Minibinder designs against the Pseudomonas protease inhibitor Inh

The target is the protease inhibitor Inh from Pseudomonas.

Target sequence: MASSLVLPSRESLAGQWQLSSSSSPARTCVLELAAQPPMLTGDLECATELLGERPSGWEPTPDGLWLFDQQGSGLVHLNRDGAGYSVSRQQGELTLGRKSRD

Starting binder sequence: SAEAELRALLEDYFRRFVRRYRKEIEKAKRDPAVREALRAMFERGVAILAEYYREEPGLDDSLANEYRRKLEALLQ

A model of the two together, with the target as the first chain:
Amino acid sequence: MASSLVLPSRESLAGQWQLSSSSSPARTCVLELAAQPPMLTGDLECATELLGERPSGWEPTPDGLWLFDQQGSGLVHLNRDGAGYSVSRQQGELTLGRKSRD
Amino acid sequence: SAEAELRALLEDYFRRFVRRYRKEIEKAKRDPAVREALRAMFERGVAILAEYYREEPGLDDSLANEYRRKLEALLQ
């Protein structure tokens, strides 16, 4: 009971999202967060350019969302920011926001 | 119970945190800036989990402190 209120379910987060960086504001990467199986797909080459490494997975945390690589190592933790997620990095602010609908 | 629920959440979060940052945890043993960053990131999650249960009678900070100490042991 309490775990579903603290950690959003993968199903509630599943769908299309847009990854962008303030250092490359014209570039927006459309990603698919799949719930079952839990994986990250979509424009992964775009995401690799923004992240510096290729993401393969995602999972919610109490204060945000992890993106991680094929070996399971964390690439970035984005913090809750309104209806989406963001984090400030040395290279600029990275933002993950929902694509309204497909 | 509330204690058992919180322990399960903290244990799951701890295990996932260690998996995601295993390389940084090893680096933290020799790099205080990495150690502080990991400590701060872990604390944000622990604080949220503990806050969700703050009004439960009979539940204090001891369980959250147990997991803070588990992380500190890995950072040494």

All structures and binding effects described here are predicted by computer, and none has been measured in a laboratory.

The first design makes the replacements L9A/F17Y/L49K in the starting binder. On its first helix, L9 rests on target S3 and F17 on target W66, while L49 on its second helix lies against target V6 and P62. The combination is expected to reduce affinity greatly, and no reliable bound arrangement emerges. A lysine facing nonpolar side chains is a plausible cause, though the replacements cannot be separated. The starting binder remains the working design.

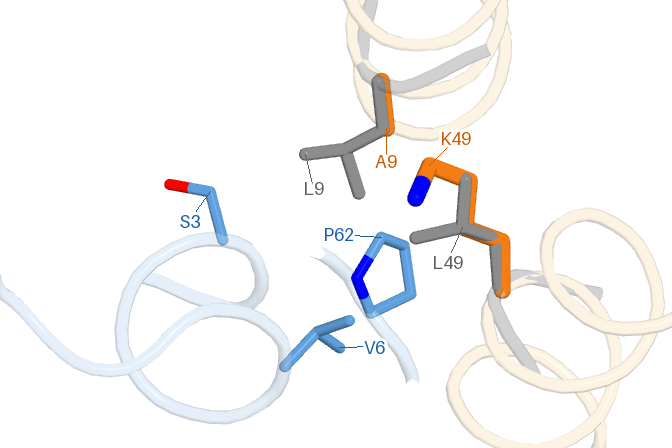
L49K and L9A are overlaid on the earlier pose near target S3, V6 and P62, with old side chains gray, new ones orange and target residues blue. Each close-up shows one of several predicted models, with close polar atoms joined by dashes; the description keeps to bonds found in a majority of the models.

L49V alone shortens the leucine that meets target V6 and P62. It comes out far behind in the prediction, and the binder cannot be placed with confidence. Being nonpolar is apparently not enough here: valine has less reach than leucine and suits a helix less well. Leucine stays.

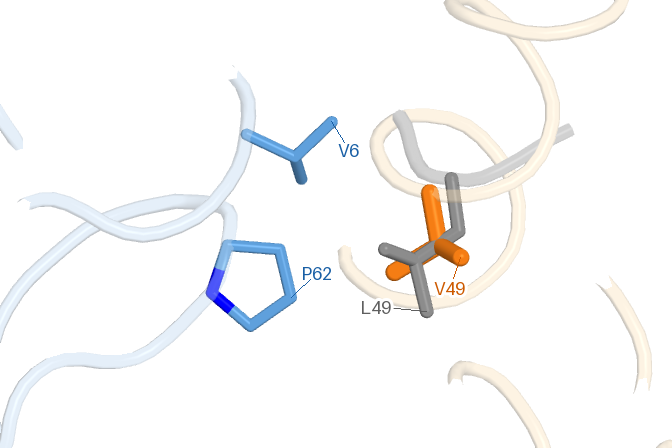
L49V is laid onto the earlier pose beside target V6 and P62.

In R22E/G45I/L49V, the same valine is joined by replacements of binder R22, which hydrogen-bonds to target S73, and binder G45, which grazes target P62 from the second helix. Predicted affinity falls steeply, with no dependable pose, and the design is dropped. L49V suffices for such a loss, so little can be learned about the other two.

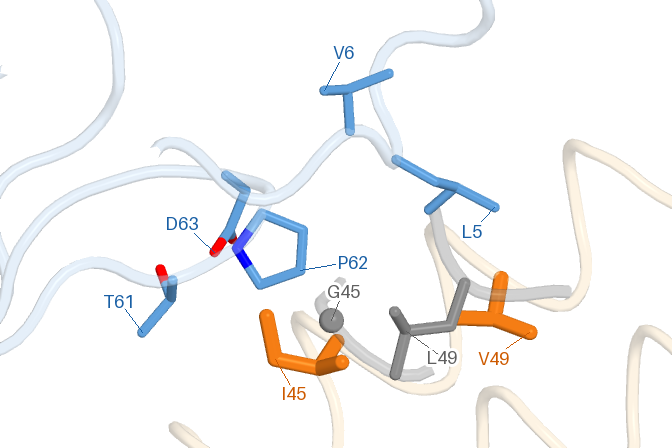
G45I and L49V appear with target L5, V6, T61, P62 and D63.

F17W/R20S/R22Q alters the first helix, where F17 touches target W66 and R22 bonds to target S73. Binder R20 forms a salt bridge with target E59, lies against target W66 and F68, and hydrogen-bonds to the target backbone at G72 and G74. This design is expected to reduce affinity sharply and is set aside. Its placement is uncertain. Serine probably cannot span the surface arginine covers, although the other replacements may share the blame.

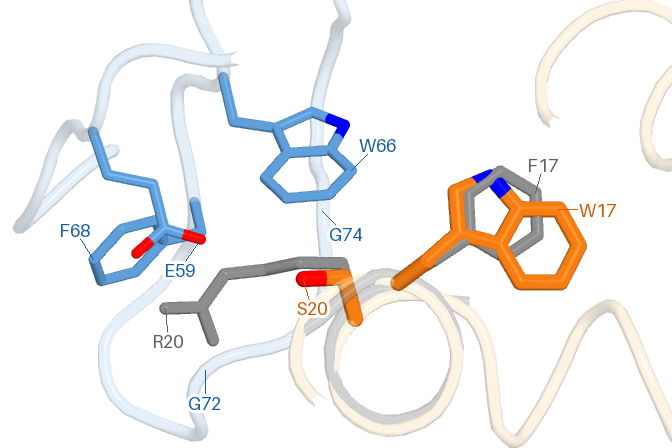
R20S and F17W are superimposed on the earlier pose with target E59, W66, F68, G72 and G74.

G45A adds a methyl group where the binder's second helix only brushes target P62. The design comes out far ahead in the prediction. A45 now sits against that proline, and binder Y13 gains contact with target T61. The methyl likely fills a small nonpolar gap, and alanine should also steady the helix better than flexible glycine. This becomes the working design.

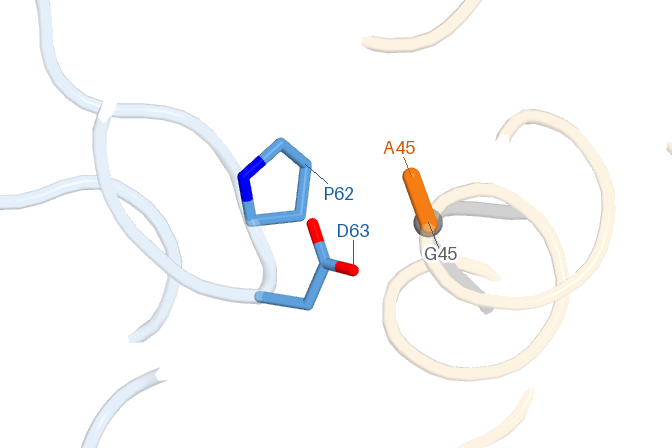
G45A is shown beside target P62 and D63.

L9P puts proline in the first helix, in place of the leucine that touches target S3. Expected affinity is essentially unchanged. P9 has no lasting target contact, and binder L49 and Y53 lose touch with target V6 and A2, respectively. Proline usually disturbs a helix, so the tolerance suggests that this edge of the interface contributes little. The working design keeps L9.

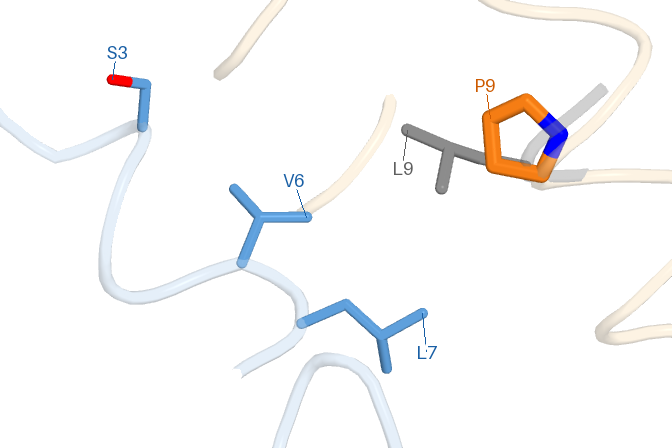
L9P is shown with target S3, V6 and L7.

Next comes L9K/R16G/A45D. Binder L9 touches target S3, and binder A45 touches target P62. R16, on the binder's first helix, pairs with target E59, leans on target W66 and hydrogen-bonds to the backbone of target P60. The prediction puts this design far behind, without a trustworthy pose, and it is discarded. Glycine removes the charge needed for the salt bridge, and aspartate brings a charge to a nonpolar contact; either could explain the loss.

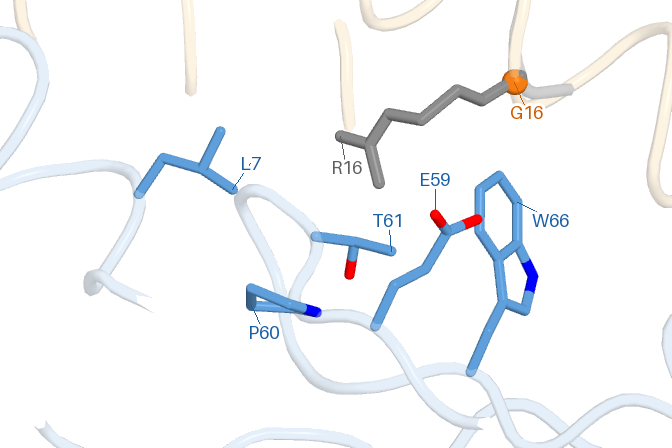
R16G is laid onto the earlier pose among target L7, E59, P60, T61 and W66.

F17L exchanges the binder's aromatic ring against target W66 for a smaller, aliphatic side chain. The replacement is expected to reduce affinity substantially. L17 still reaches W66 and binder M41 gains contact with target H77, but binder L9, R20 and Y53 no longer rest on target S3, G74 and A2, respectively. The broad phenylalanine ring may seat the binder in a way leucine cannot. F17 is retained.

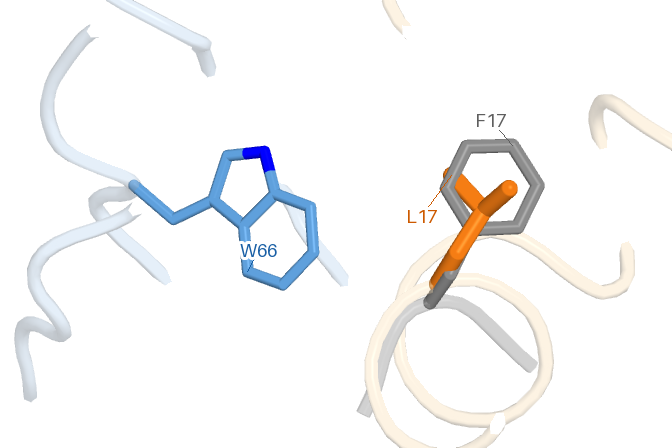
F17L is shown next to target W66.

Y13F/R20H/P57Y replaces binder Y13, which lies across target T61, P62 and W66, along with R20, the partner of target E59, and P57, a second-helix residue with no stable target contact. It comes out far behind in the prediction and is not kept. F13 preserves the tyrosine's contacts, and Y57 stays off the target. H20 still meets target W66 and F68 and keeps the backbone hydrogen bonds, but the salt bridge disappears, and binder Y52 and Y53 leave target A2. The missing charge pair is a likely contributor, though it is not tested alone.

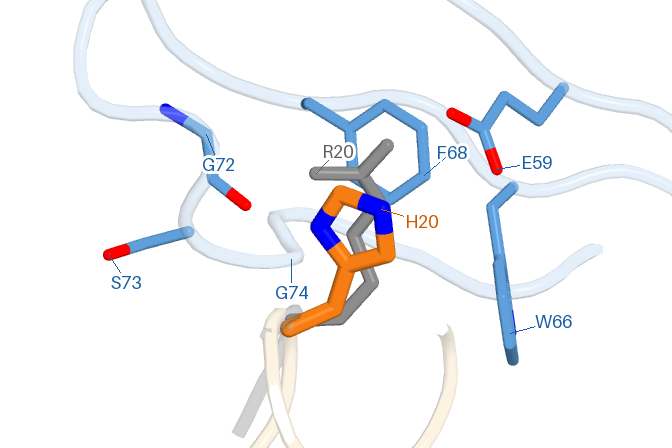
R20H appears with target E59, W66, F68, G72, S73 and G74.

R19H/R20N/A45H changes binder R19, which skims target G72, R20 with its reach across target E59, W66 and F68, and A45 against target P62. A large loss of affinity is predicted, so the working design stands. No clear bound pose is found. Asparagine lacks arginine's length and charge, and a polar ring may be a poor neighbor for the target proline.

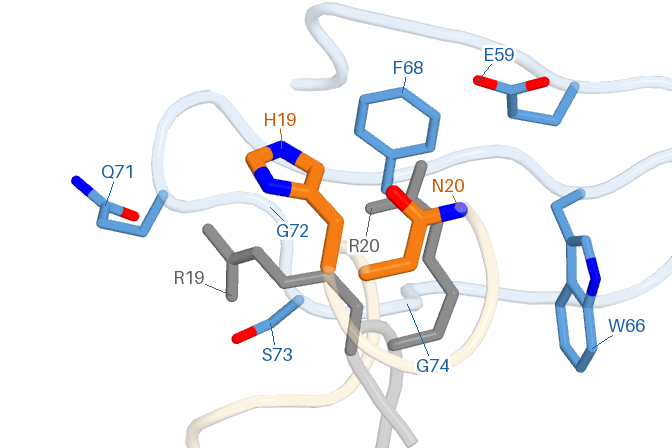
R20N and R19H are shown with target E59, W66, F68 and Q71 through G74.

Y52E replaces the second-helix tyrosine lying over target A2, L5 and V6. The design comes out about level in the prediction. E52 keeps only the contact with V6, which suggests that an aromatic ring over the target's N-terminal stretch is dispensable. The replacement is not carried forward.

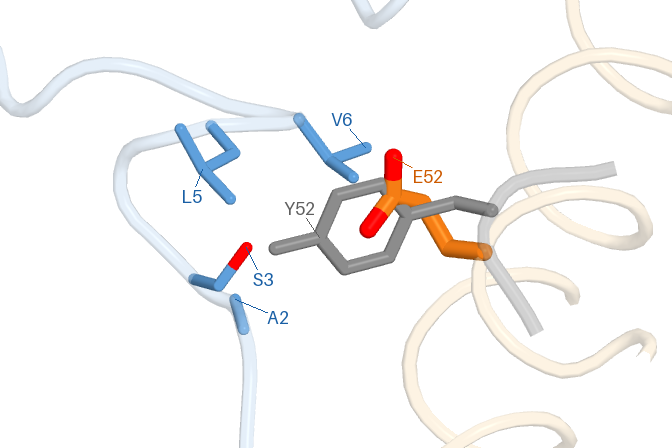
Y52E is shown near target A2, S3, L5 and V6.

A45S adds a hydroxyl to the small binder side chain against target P62. This is expected to reduce affinity. S45 still touches the proline, while binder Y53 loses contact with target A2. Serine is more polar and less favorable in a helix, which probably undoes part of what alanine provides. A45 remains.

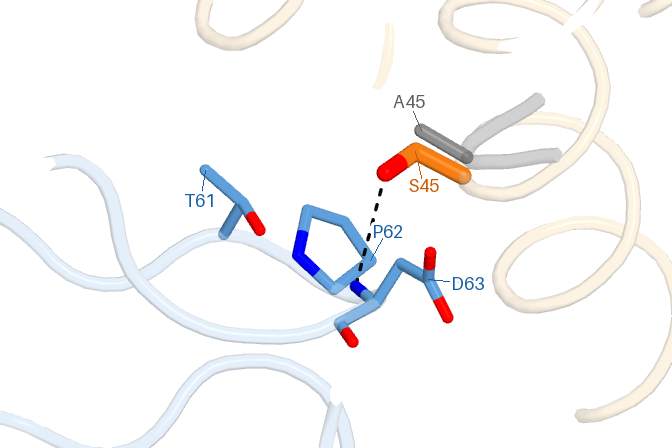
A45S appears beside target T61, P62 and D63.

Y13E/F17H/R44E replaces two binder rings that meet target W66, together with the second-helix arginine that forms a salt bridge to target D63. The design falls far behind in the prediction, with no convincing placement, and is dropped. Likely reasons are a more polar surface against the tryptophan and repulsion between the new E44 and target D63, but their shares are unknown.

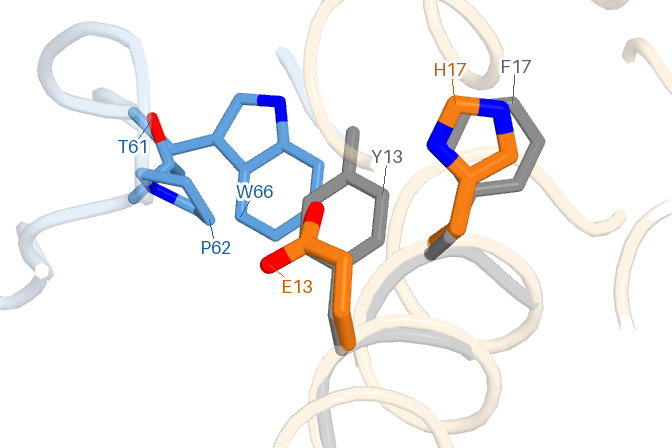
Y13E and F17H are overlaid on the earlier pose with target T61, P62 and W66.

R16P replaces the binder arginine that engages target E59, P60 and W66. Affinity is expected to drop greatly, and the bound arrangement becomes uncertain. Proline cannot make the salt bridge and may bend the helix. Unlike binder position 9, this site lies amid the residues gripping W66, where distortion would plausibly cost more. R16 stays.

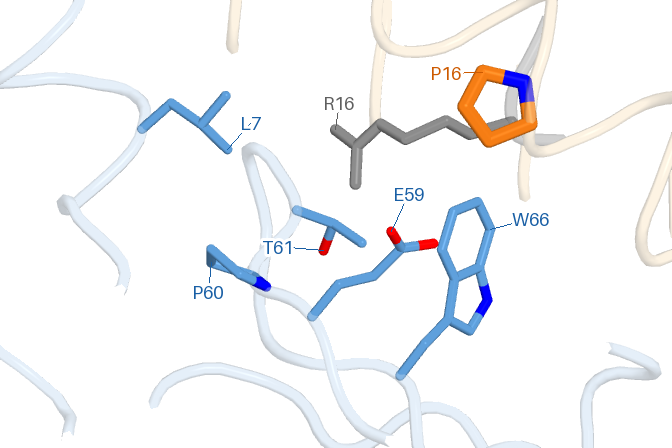
R16P is laid onto the earlier pose with target L7, E59, P60, T61 and W66.

F14L changes a first-helix residue that has no persistent contact with the target. The replacement is expected to enhance affinity. L14 makes no such contact either, and binder L9 and Y53 lose their contacts with target S3 and A2. The contacts do not explain the gain, though a better fit within the binder is possible. F14L joins G45A in the working design.

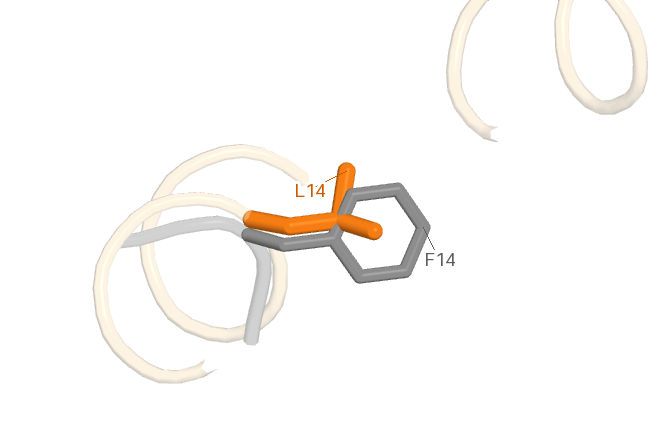
F14L is shown with no target residue close enough to draw.

E26R/M41K/P57Y involves binder E26 on the first helix and P57 on the second, neither in regular contact with the target, and binder M41, which lightly touches target D63. The design comes out ahead in the prediction. K41 still only grazes D63, and R26 and Y57 form no stable contacts, so nothing new at the interface accounts for the result. Added positive charge might complement the target's acidic residues, but no single replacement can be credited. All three enter the working design.

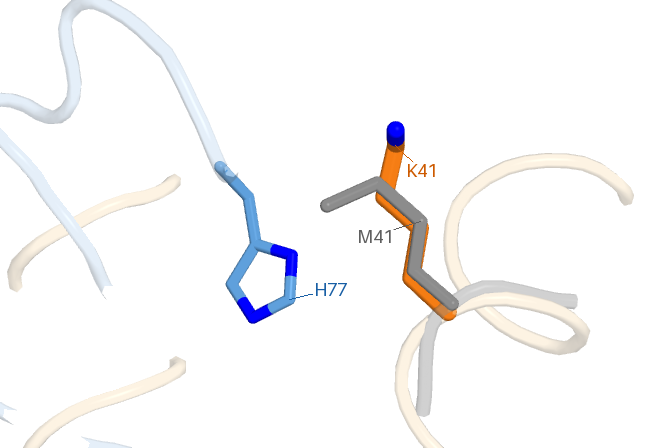
M41K is shown near target H77.

R16Y puts an aromatic ring in place of the binder arginine that pairs with target E59 and rests on target W66. The prediction places it far behind. The binder adopts a different pose, in which Y16 has no lasting hold on the target. Together with the glycine and proline variants, this suggests that the long, positive side chain helps position the binder. The arginine is kept.

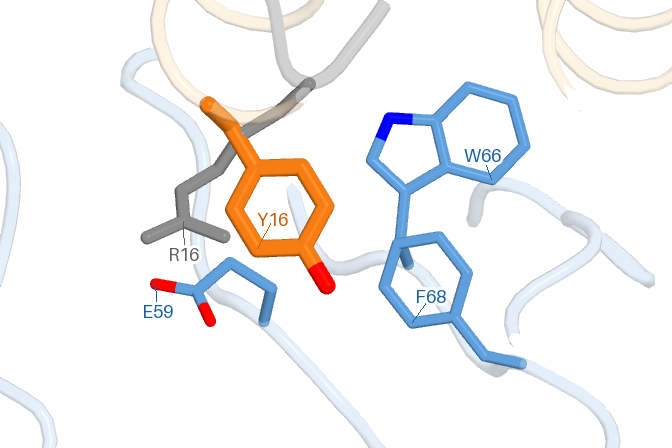
R16Y appears with target E59, W66 and F68.

R19K swaps one positive side chain for another where the first helix brushes target Q71, G72 and S73. No appreciable change in affinity is expected. K19 touches that loop just as lightly, and binder Y52 gains a hydrogen bond to the backbone of target A2. Either residue seems adequate at this peripheral site, and the working design retains R19.

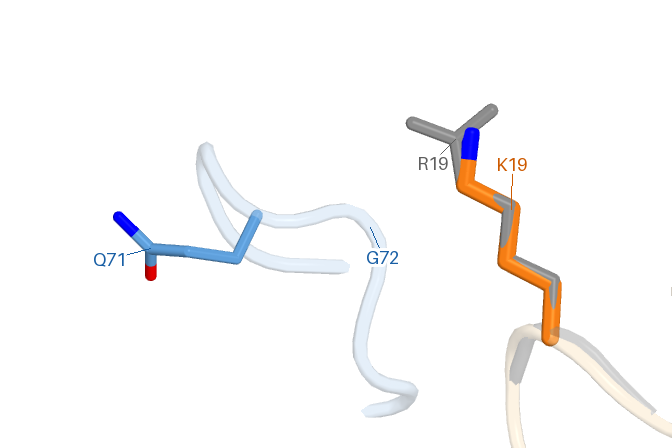
R19K is shown beside target Q71 and G72.

R20F/A45L/Y52L replaces the binder arginine spanning target E59, W66 and F68, the alanine on target P62, and the tyrosine that now touches target S3 and V6 and bonds to the S3 backbone. The design comes out behind in the prediction and is not adopted. F20 still lies on target W66, F68 and G74, but lacks the salt bridge and the hydrogen bond to target G72. L45 touches P62, while L52 has no steady partner. Binder Y13 and Y21 both lose their hold on target W66. A looser fit around that tryptophan and the lost polar contacts probably contribute, though no replacement is isolated.

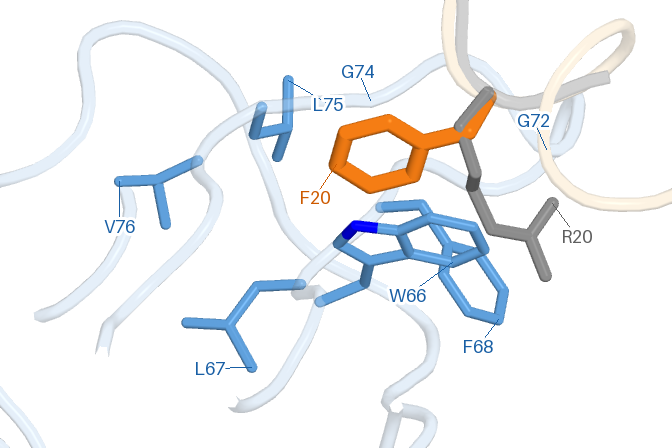
R20F appears with target W66, L67, F68, G72, G74, L75 and V76.

The best design overall carries F14L/E26R/M41K/G45A/P57Y. It comes out far ahead of the starting binder in the prediction, and its interface is modelled with confidence.

Final binder sequence: SAEAELRALLEDYLRRFVRRYRKEIRKAKRDPAVREALRAKFERAVAILAEYYREEYGLDDSLANEYRRKLEALLQ

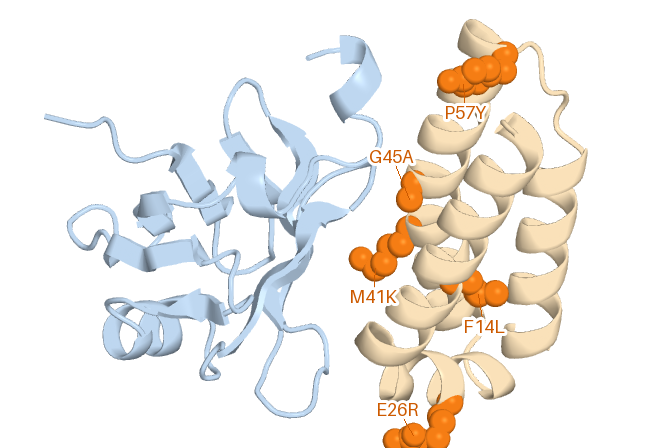
The whole final complex is shown with the target pale blue, the binder pale orange and the side chains that differ from the start as orange spheres.

Against this target, the predictions favor a first helix that surrounds target W66 with aromatic rings and offers positive charge to target E59. Binder Y13, F17 and Y21 supply the rings, with Y21 also hydrogen-bonding to the tryptophan, and leucine is a poor substitute at position 17. Arginines at binder positions 16 and 20 both pair with E59 and lie against W66, and R20 also ties into the backbone of the target loop at G72 and G74. Every design that replaces either arginine falls behind in the prediction, although position 20 is only changed alongside others.

On the second helix, the predictions favor a close nonpolar fit around target P62 and V6, made by alanine at binder position 45, leucine at 49 and the isoleucine at 48, which is never varied. Binder R44 completes this patch with a salt bridge to target D63 and a hydrogen bond to target N79. Binder positions 9, 19 and 52 tolerate the single replacements tried, and positions with little or no target contact can still bring predicted gains. The predictions argue against glycine or serine at 45, valine at 49, and designs that remove the positive charges facing target E59 and D63 or make the ring cluster around target W66 more polar.